# Minibinder design against a Spirochaeta single-stranded DNA-binding protein

The target was single-stranded DNA-binding protein from Spirochaeta.

Target sequence: MADINSVVLVGRVVRDAELRYSPSGTPVCKFSLAVNRDKREGDSWSEEVNFFDIVLFGRLGEAVARYLVKGKQVAVQGELRQDRWEREGQTVSRVEIVANNLRLLGGGGTGGGQDRPAPSGGGASTPPASGEPDFEDDIPF

Starting binder sequence: SLRLFMEKMKEIIKEEFPSPSEARRKFEENRESMREMLRRKFKEEGEGVSEEDLSILNNDNEGNTIISVVLHDLEEEAARAQ

Computed backbone of the complex, before any changes:
Amino acid sequence: MADINSVVLVGRVVRDAELRYSPSGTPVCKFSLAVNRDKREGDSWSEEVNFFDIVLFGRLGEAVARYLVKGKQVAVQGELRQDRWEREGQTVSRVEIVANNLRLLGGGGTGGGQDRPAPSGGGASTPPASGEPDFEDDIPF
Amino acid sequence: SLRLFMEKMKEIIKEEFPSPSEARRKFEENRESMREMLRRKFKEEGEGVSEEDLSILNNDNEGNTIISVVLHDLEEEAARAQ
């Protein structure tokens, strides 16, 4: 019996989604989703932004990728997946959300490109040069 | 192709509903009914649409998400024409 594993998030796309194709030709759409939460710190509060890696596979990913532009609000439903591998003798892990459903939100109200884009994102497109697990065509099915 | 499939879907929805918001409302009321109507319309008018593309409407997650994306496009088009 499979254990419970379900994630539902609403947030904003951090930067335009990346659509790539695996060696077998399977479309893979990846993007980062910014999700805010309130955080209490003593007598005050602040906002904390968390960033979650989202991946969609196949026709679903191919169909939605061009709409997943920076600042777009979306809802995703999917499950957590953890990849583990060895790097320089250490076990490294990464958690992604494999989305099964996605809803574009914010209608035409954000289509004008106004709303303050998120802060310039100092680190810029931080390339995850290391630790990036590649797409896995040989995932057992 | 998937793009042609989605463009044809837009045309069908425009023809069947008086507005994108009405189409969205009907879709959210009964998603299976929307998929069935689309399947029927593609069979009646669906030249150039492959069986592979039509199979999208048999899968709840994939079909509903793609229909929702098409509705979003139509809603944005309507907002710009406003």

All structures and binding effects were predicted by computation, not measured in experiments.

## 1. R3D, R31A, V69A and E76R

With R3D, R31A, V69A and E76R, predicted binding was essentially unchanged. Asp3 replaced a like-charge pairing with target Arg66 by a salt bridge, and Ala31 removed another like-charge pairing, with target Arg103. However, Ala69 kept only target Tyr67 and lost Leu104, while Arg76 made no stable contact. Gains and losses may have cancelled. The starting design was retained.

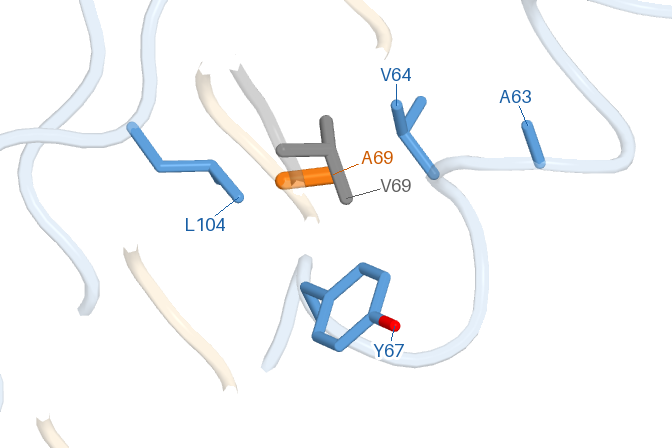
V69A beside target Ala63, Val64, Tyr67 and Leu104, with the old side chain gray, the new one orange and target residues blue. Here and below, any dashes link polar atoms that lie close in one sampled model; the discussion ignores those that don't recur across predictions.

## 2. S55G, E62G, V69P and D73E

The variant with S55G, E62G, V69P and D73E ranked far worse. It could not be placed reliably on the target. The glycines removed side chains that had bonded to target Arg59, and proline probably disturbed the binder's fifth helix, but no single swap could be blamed.

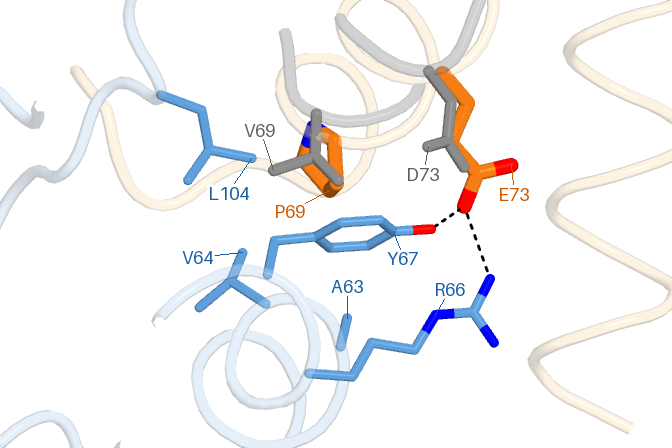
V69P and D73E near target Arg66, Tyr67 and Leu104.

## 3. E52D

E52D left predicted binding about the same. The shorter Asp52 kept the backbone hydrogen bond to target Arg59 and added a salt bridge, perhaps worth little in competition with water. The swap was not kept.

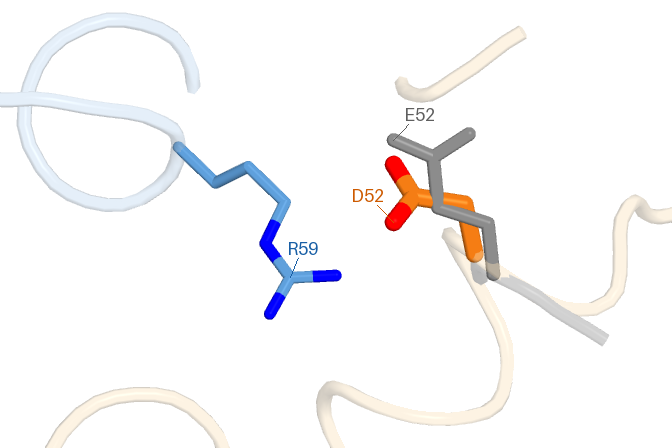
E52D beside target Arg59.

## 4. V69K

The V69K variant was expected to be a much weaker binder. Val69 had packed against target Tyr67 and Leu104, and with lysine no dependable complex emerged. Burying a charge on this hydrophobic patch was probably costly.

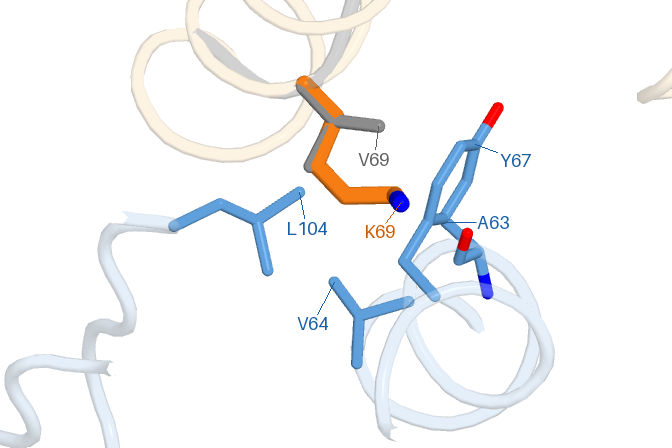
V69K, laid onto the earlier design's pose, near target Ala63, Val64, Tyr67 and Leu104.

## 5. D53Y, N61S, E62D and H72Y

After D53Y, N61S, E62D and H72Y, predicted binding was greatly reduced. Binder residues Asn61, Glu62 and His72 had engaged target Asn101, Arg59, and Lys72 with Leu104, respectively. The variant's position was uncertain, so the cause remained unresolved.

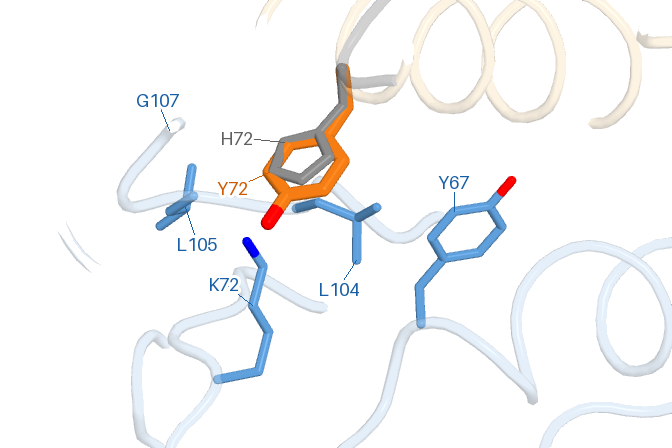
H72Y, laid onto the earlier design's pose, near target Tyr67, Lys72 and Leu104.

## 6. R24H, I56F, H72I and E76Y

Combining R24H, I56F, H72I and E76Y gave a design far inferior by the score. Isoleucine could not reproduce the hydrogen bond from His72 to target Lys72, and phenylalanine added bulk where Ile56 had met target Arg59. Without a trustworthy model of the complex, both explanations were tentative.

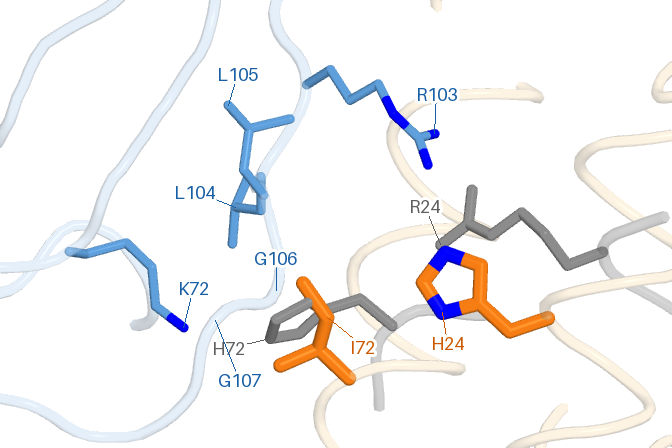
H72I and R24H near target Lys72, Arg103 and Leu104.

## 7. S68D

S68D improved predicted binding. Ser68 had hydrogen-bonded to target Arg103. Asp68 instead lay against that arginine, and binder Thr65 gained hydrogen bonds to it and to the backbone of target Leu102. A negative charge plausibly suited this basic spot, although no salt bridge from Asp68 appeared in this model. The variant became the best design so far.

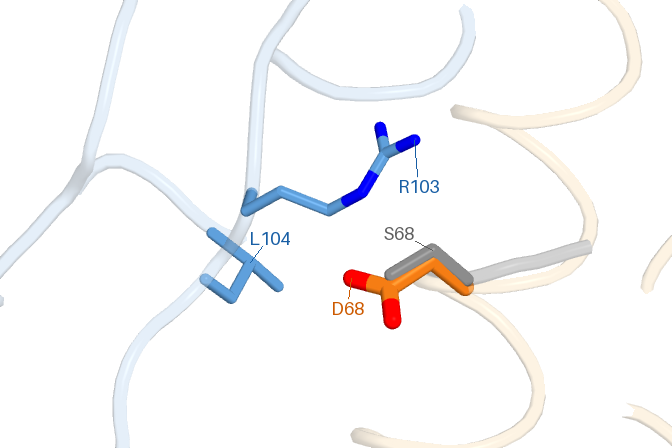
S68D beside target Arg103 and Leu104.

## 8. E52M, S55A, V69N and D73E

Predicted binding was much weaker with E52M, S55A, V69N and D73E. No binding mode could be assigned. Ala55 lacked the hydroxyl that had bonded to target Arg59, and Asn69 put a polar group where valine had met target Tyr67 and Leu104. Either may have contributed.

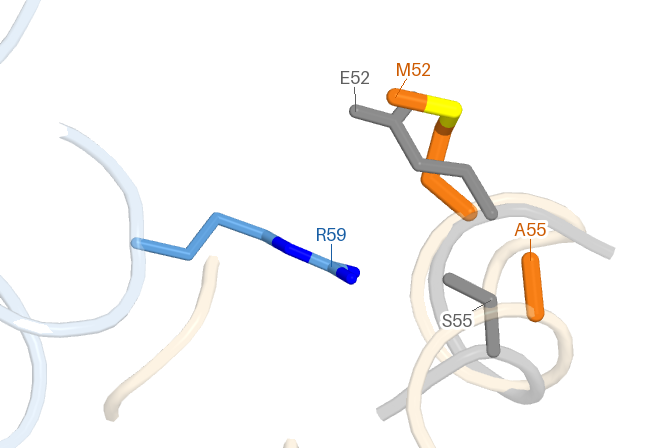
E52M and S55A, laid onto the earlier design's pose, near target Arg59.

## 9. N61M

N61M ranked far worse than the best design so far. Asn61 had rested against target Asn100 and Asn101, whereas methionine touched only Asn100. New salt bridges from binder Glu28 and Asp68 to target Arg103 did not compensate. This polar stretch of strand appeared to suit a compact amide better than a long hydrophobic chain.

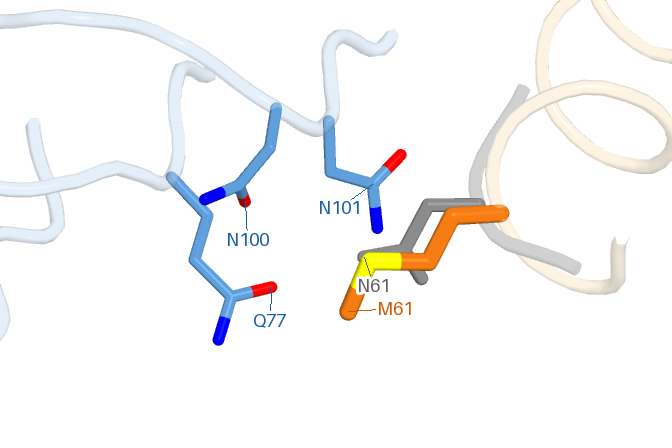
N61M near target Gln77, Asn100 and Asn101.

## 10. I56Q, N64Y, I66F and D73F

Together, I56Q, N64Y, I66F and D73F sharply reduced predicted binding. The model did not settle on a credible arrangement. Three new aromatic rings may have crowded the interface, including one where Ile66 had met target Ala63. Phe73 also lacked the carboxylate that had hydrogen-bonded to target Tyr67.

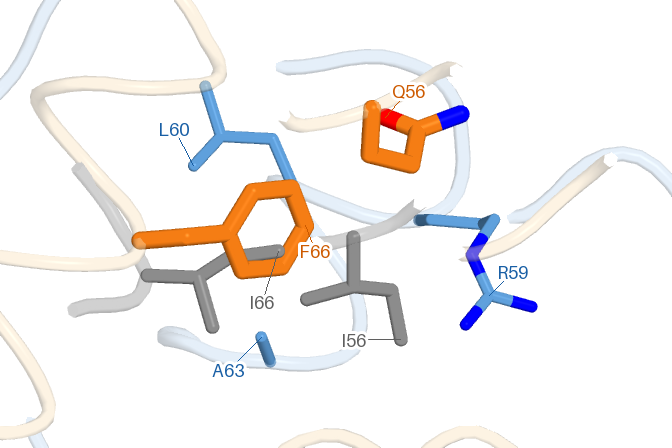
I66F and I56Q near target Arg59, Leu60 and Ala63.

## 11. T65Y

With T65Y, the design was expected to be a far weaker binder. Thr65 had packed against target Leu60 and Leu102 while hydrogen-bonding to Asn101, Arg103 and the Leu102 backbone. Tyrosine yielded no reliable complex, probably because it was too large for this closely surrounded site.

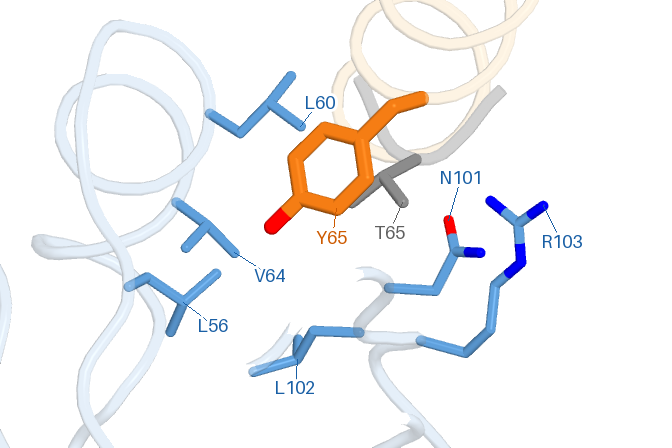
T65Y near target Leu60, Asn101, Leu102 and Arg103.

## 12. V69L

For V69L, predicted binding was much stronger. Leucine kept valine's contacts with target Tyr67 and Leu104 and also reached Ala63 and Val64, while binder Met6 shifted from target Ala63 to Tyr67. The longer hydrophobic side chain apparently filled the space between the target's helix and strand more completely. The swap joined S68D in the best design so far.

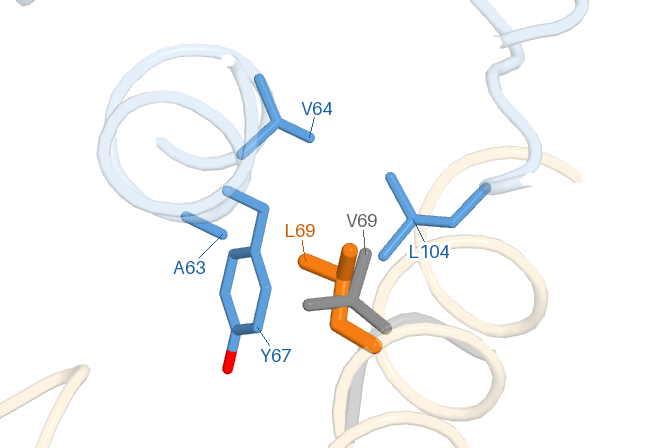
V69L among target Ala63, Val64, Tyr67 and Leu104.

## 13. L2I, R24F, T65L and E76A

The set L2I, R24F, T65L and E76A ranked much worse. Ile2 preserved leucine's contacts, and neither Phe24 nor Ala76 engaged the target consistently. Leu65 still packed against target Leu60 and Leu102 but lost the hydrogen bonds to Asn101 and the Leu102 backbone. That loss was the likeliest cause, though this step did not isolate it.

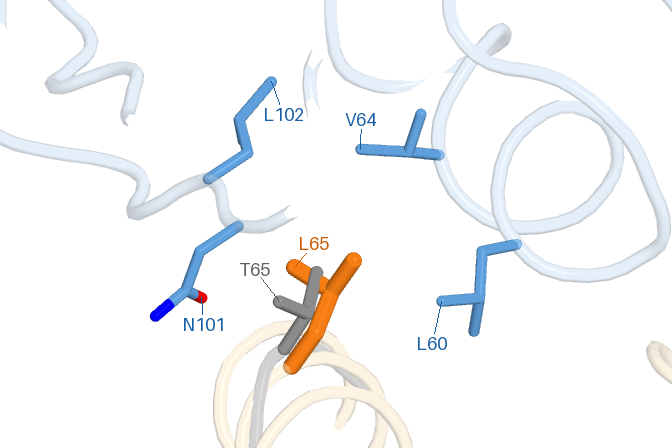
T65L near target Leu60, Val64, Asn101 and Leu102.

## 14. E52S, D68N, D73E and A79L

Introducing E52S, D68N, D73E and A79L greatly reduced predicted binding. Ser52 added a hydrogen bond to target Arg59, Glu73 added a salt bridge to target Arg66, and Leu79 had no lasting contact. In the best design so far, Asp68 formed a salt bridge with target Arg103 and a hydrogen bond to the Leu104 backbone. Neutral Asn68 lost both, which may have outweighed the gains.

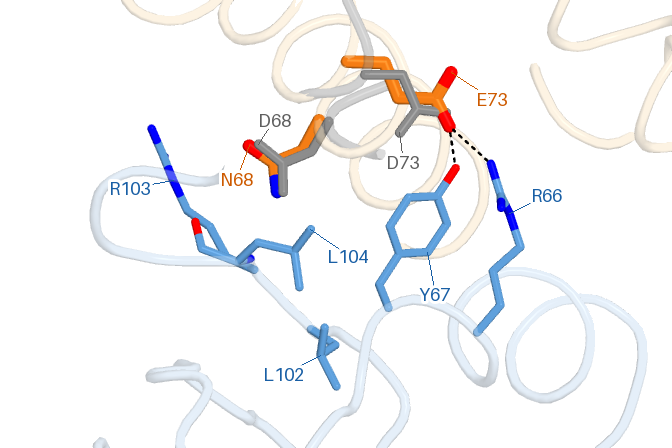
D73E and D68N near target Arg66, Tyr67, Arg103 and Leu104.

## 15. L2F, L4Y, R31E and D60E

The design carrying L2F, L4Y, R31E and D60E was superior by the score. Phe2 kept target Ala63 and exchanged target Glu62 for Arg59. Glu31 turned a like-charge pairing with target Arg103 into a salt bridge, although two other salt bridges were lost. Binder Tyr4 and Glu60 made no persistent contact. The new packing and the charge reversal were plausible contributors, but could not be separated. All four swaps were carried forward.

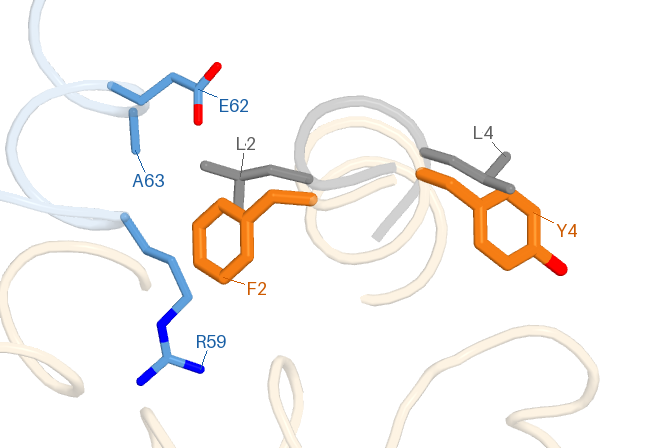
L2F and L4Y near target Arg59, Glu62 and Ala63.

## 16. L69V

L69V made predicted binding much weaker. Valine touched only target Tyr67, giving up Ala63, Val64 and Leu104. This mirrored step 12 and supported the inference that leucine's reach mattered. The neutral result of step 1, which included the smaller alanine, may have reflected compensation by other swaps. Leu69 was retained.

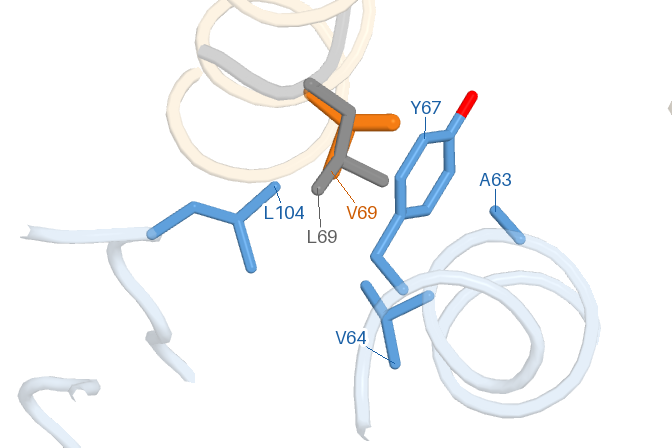
L69V among target Ala63, Val64, Tyr67 and Leu104.

## Final design and target preferences

The best design overall came from step 15 and carried L2F, L4Y, R31E, D60E, S68D and V69L. It ranked far better than the start, and its interface was modelled with confidence.

Final binder sequence: SFRYFMEKMKEIIKEEFPSPSEARRKFEENEESMREMLRRKFKEEGEGVSEEDLSILNNENEGNTIIDLVLHDLEEEAARAQ

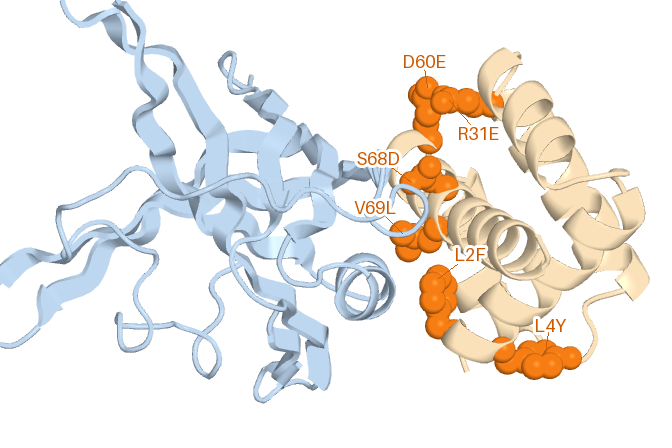
The whole final complex, with the target pale blue, the binder pale orange and side chains that differ from the start as orange spheres.

The predictions favored an interface carried mainly by the binder's fifth helix. Position 69 was best served by leucine, which spanned target Ala63, Val64, Tyr67 and Leu104. Position 65 favored threonine, small enough to fit against target Leu60 and Leu102 and able to hydrogen-bond to the strand. Position 61 favored asparagine facing target Asn100 and Asn101. Aspartate at 68 suited target Arg103, as glutamate at 31 may also have done.

Around this core, binder Phe2, Glu52 and Ser55 met target Arg59, His72 lay against target Leu104, and Met6 and Asp73 engaged target Tyr67. Their individual importance was not established.

The predictions argued against lysine or a return to valine at 69, tyrosine at 65 and methionine at 61. Combined swaps also cast doubt on proline or asparagine at 69, leucine at 65 and removal of the charge at 68. An extra salt bridge, as at position 52, was not in itself enough to improve predicted binding.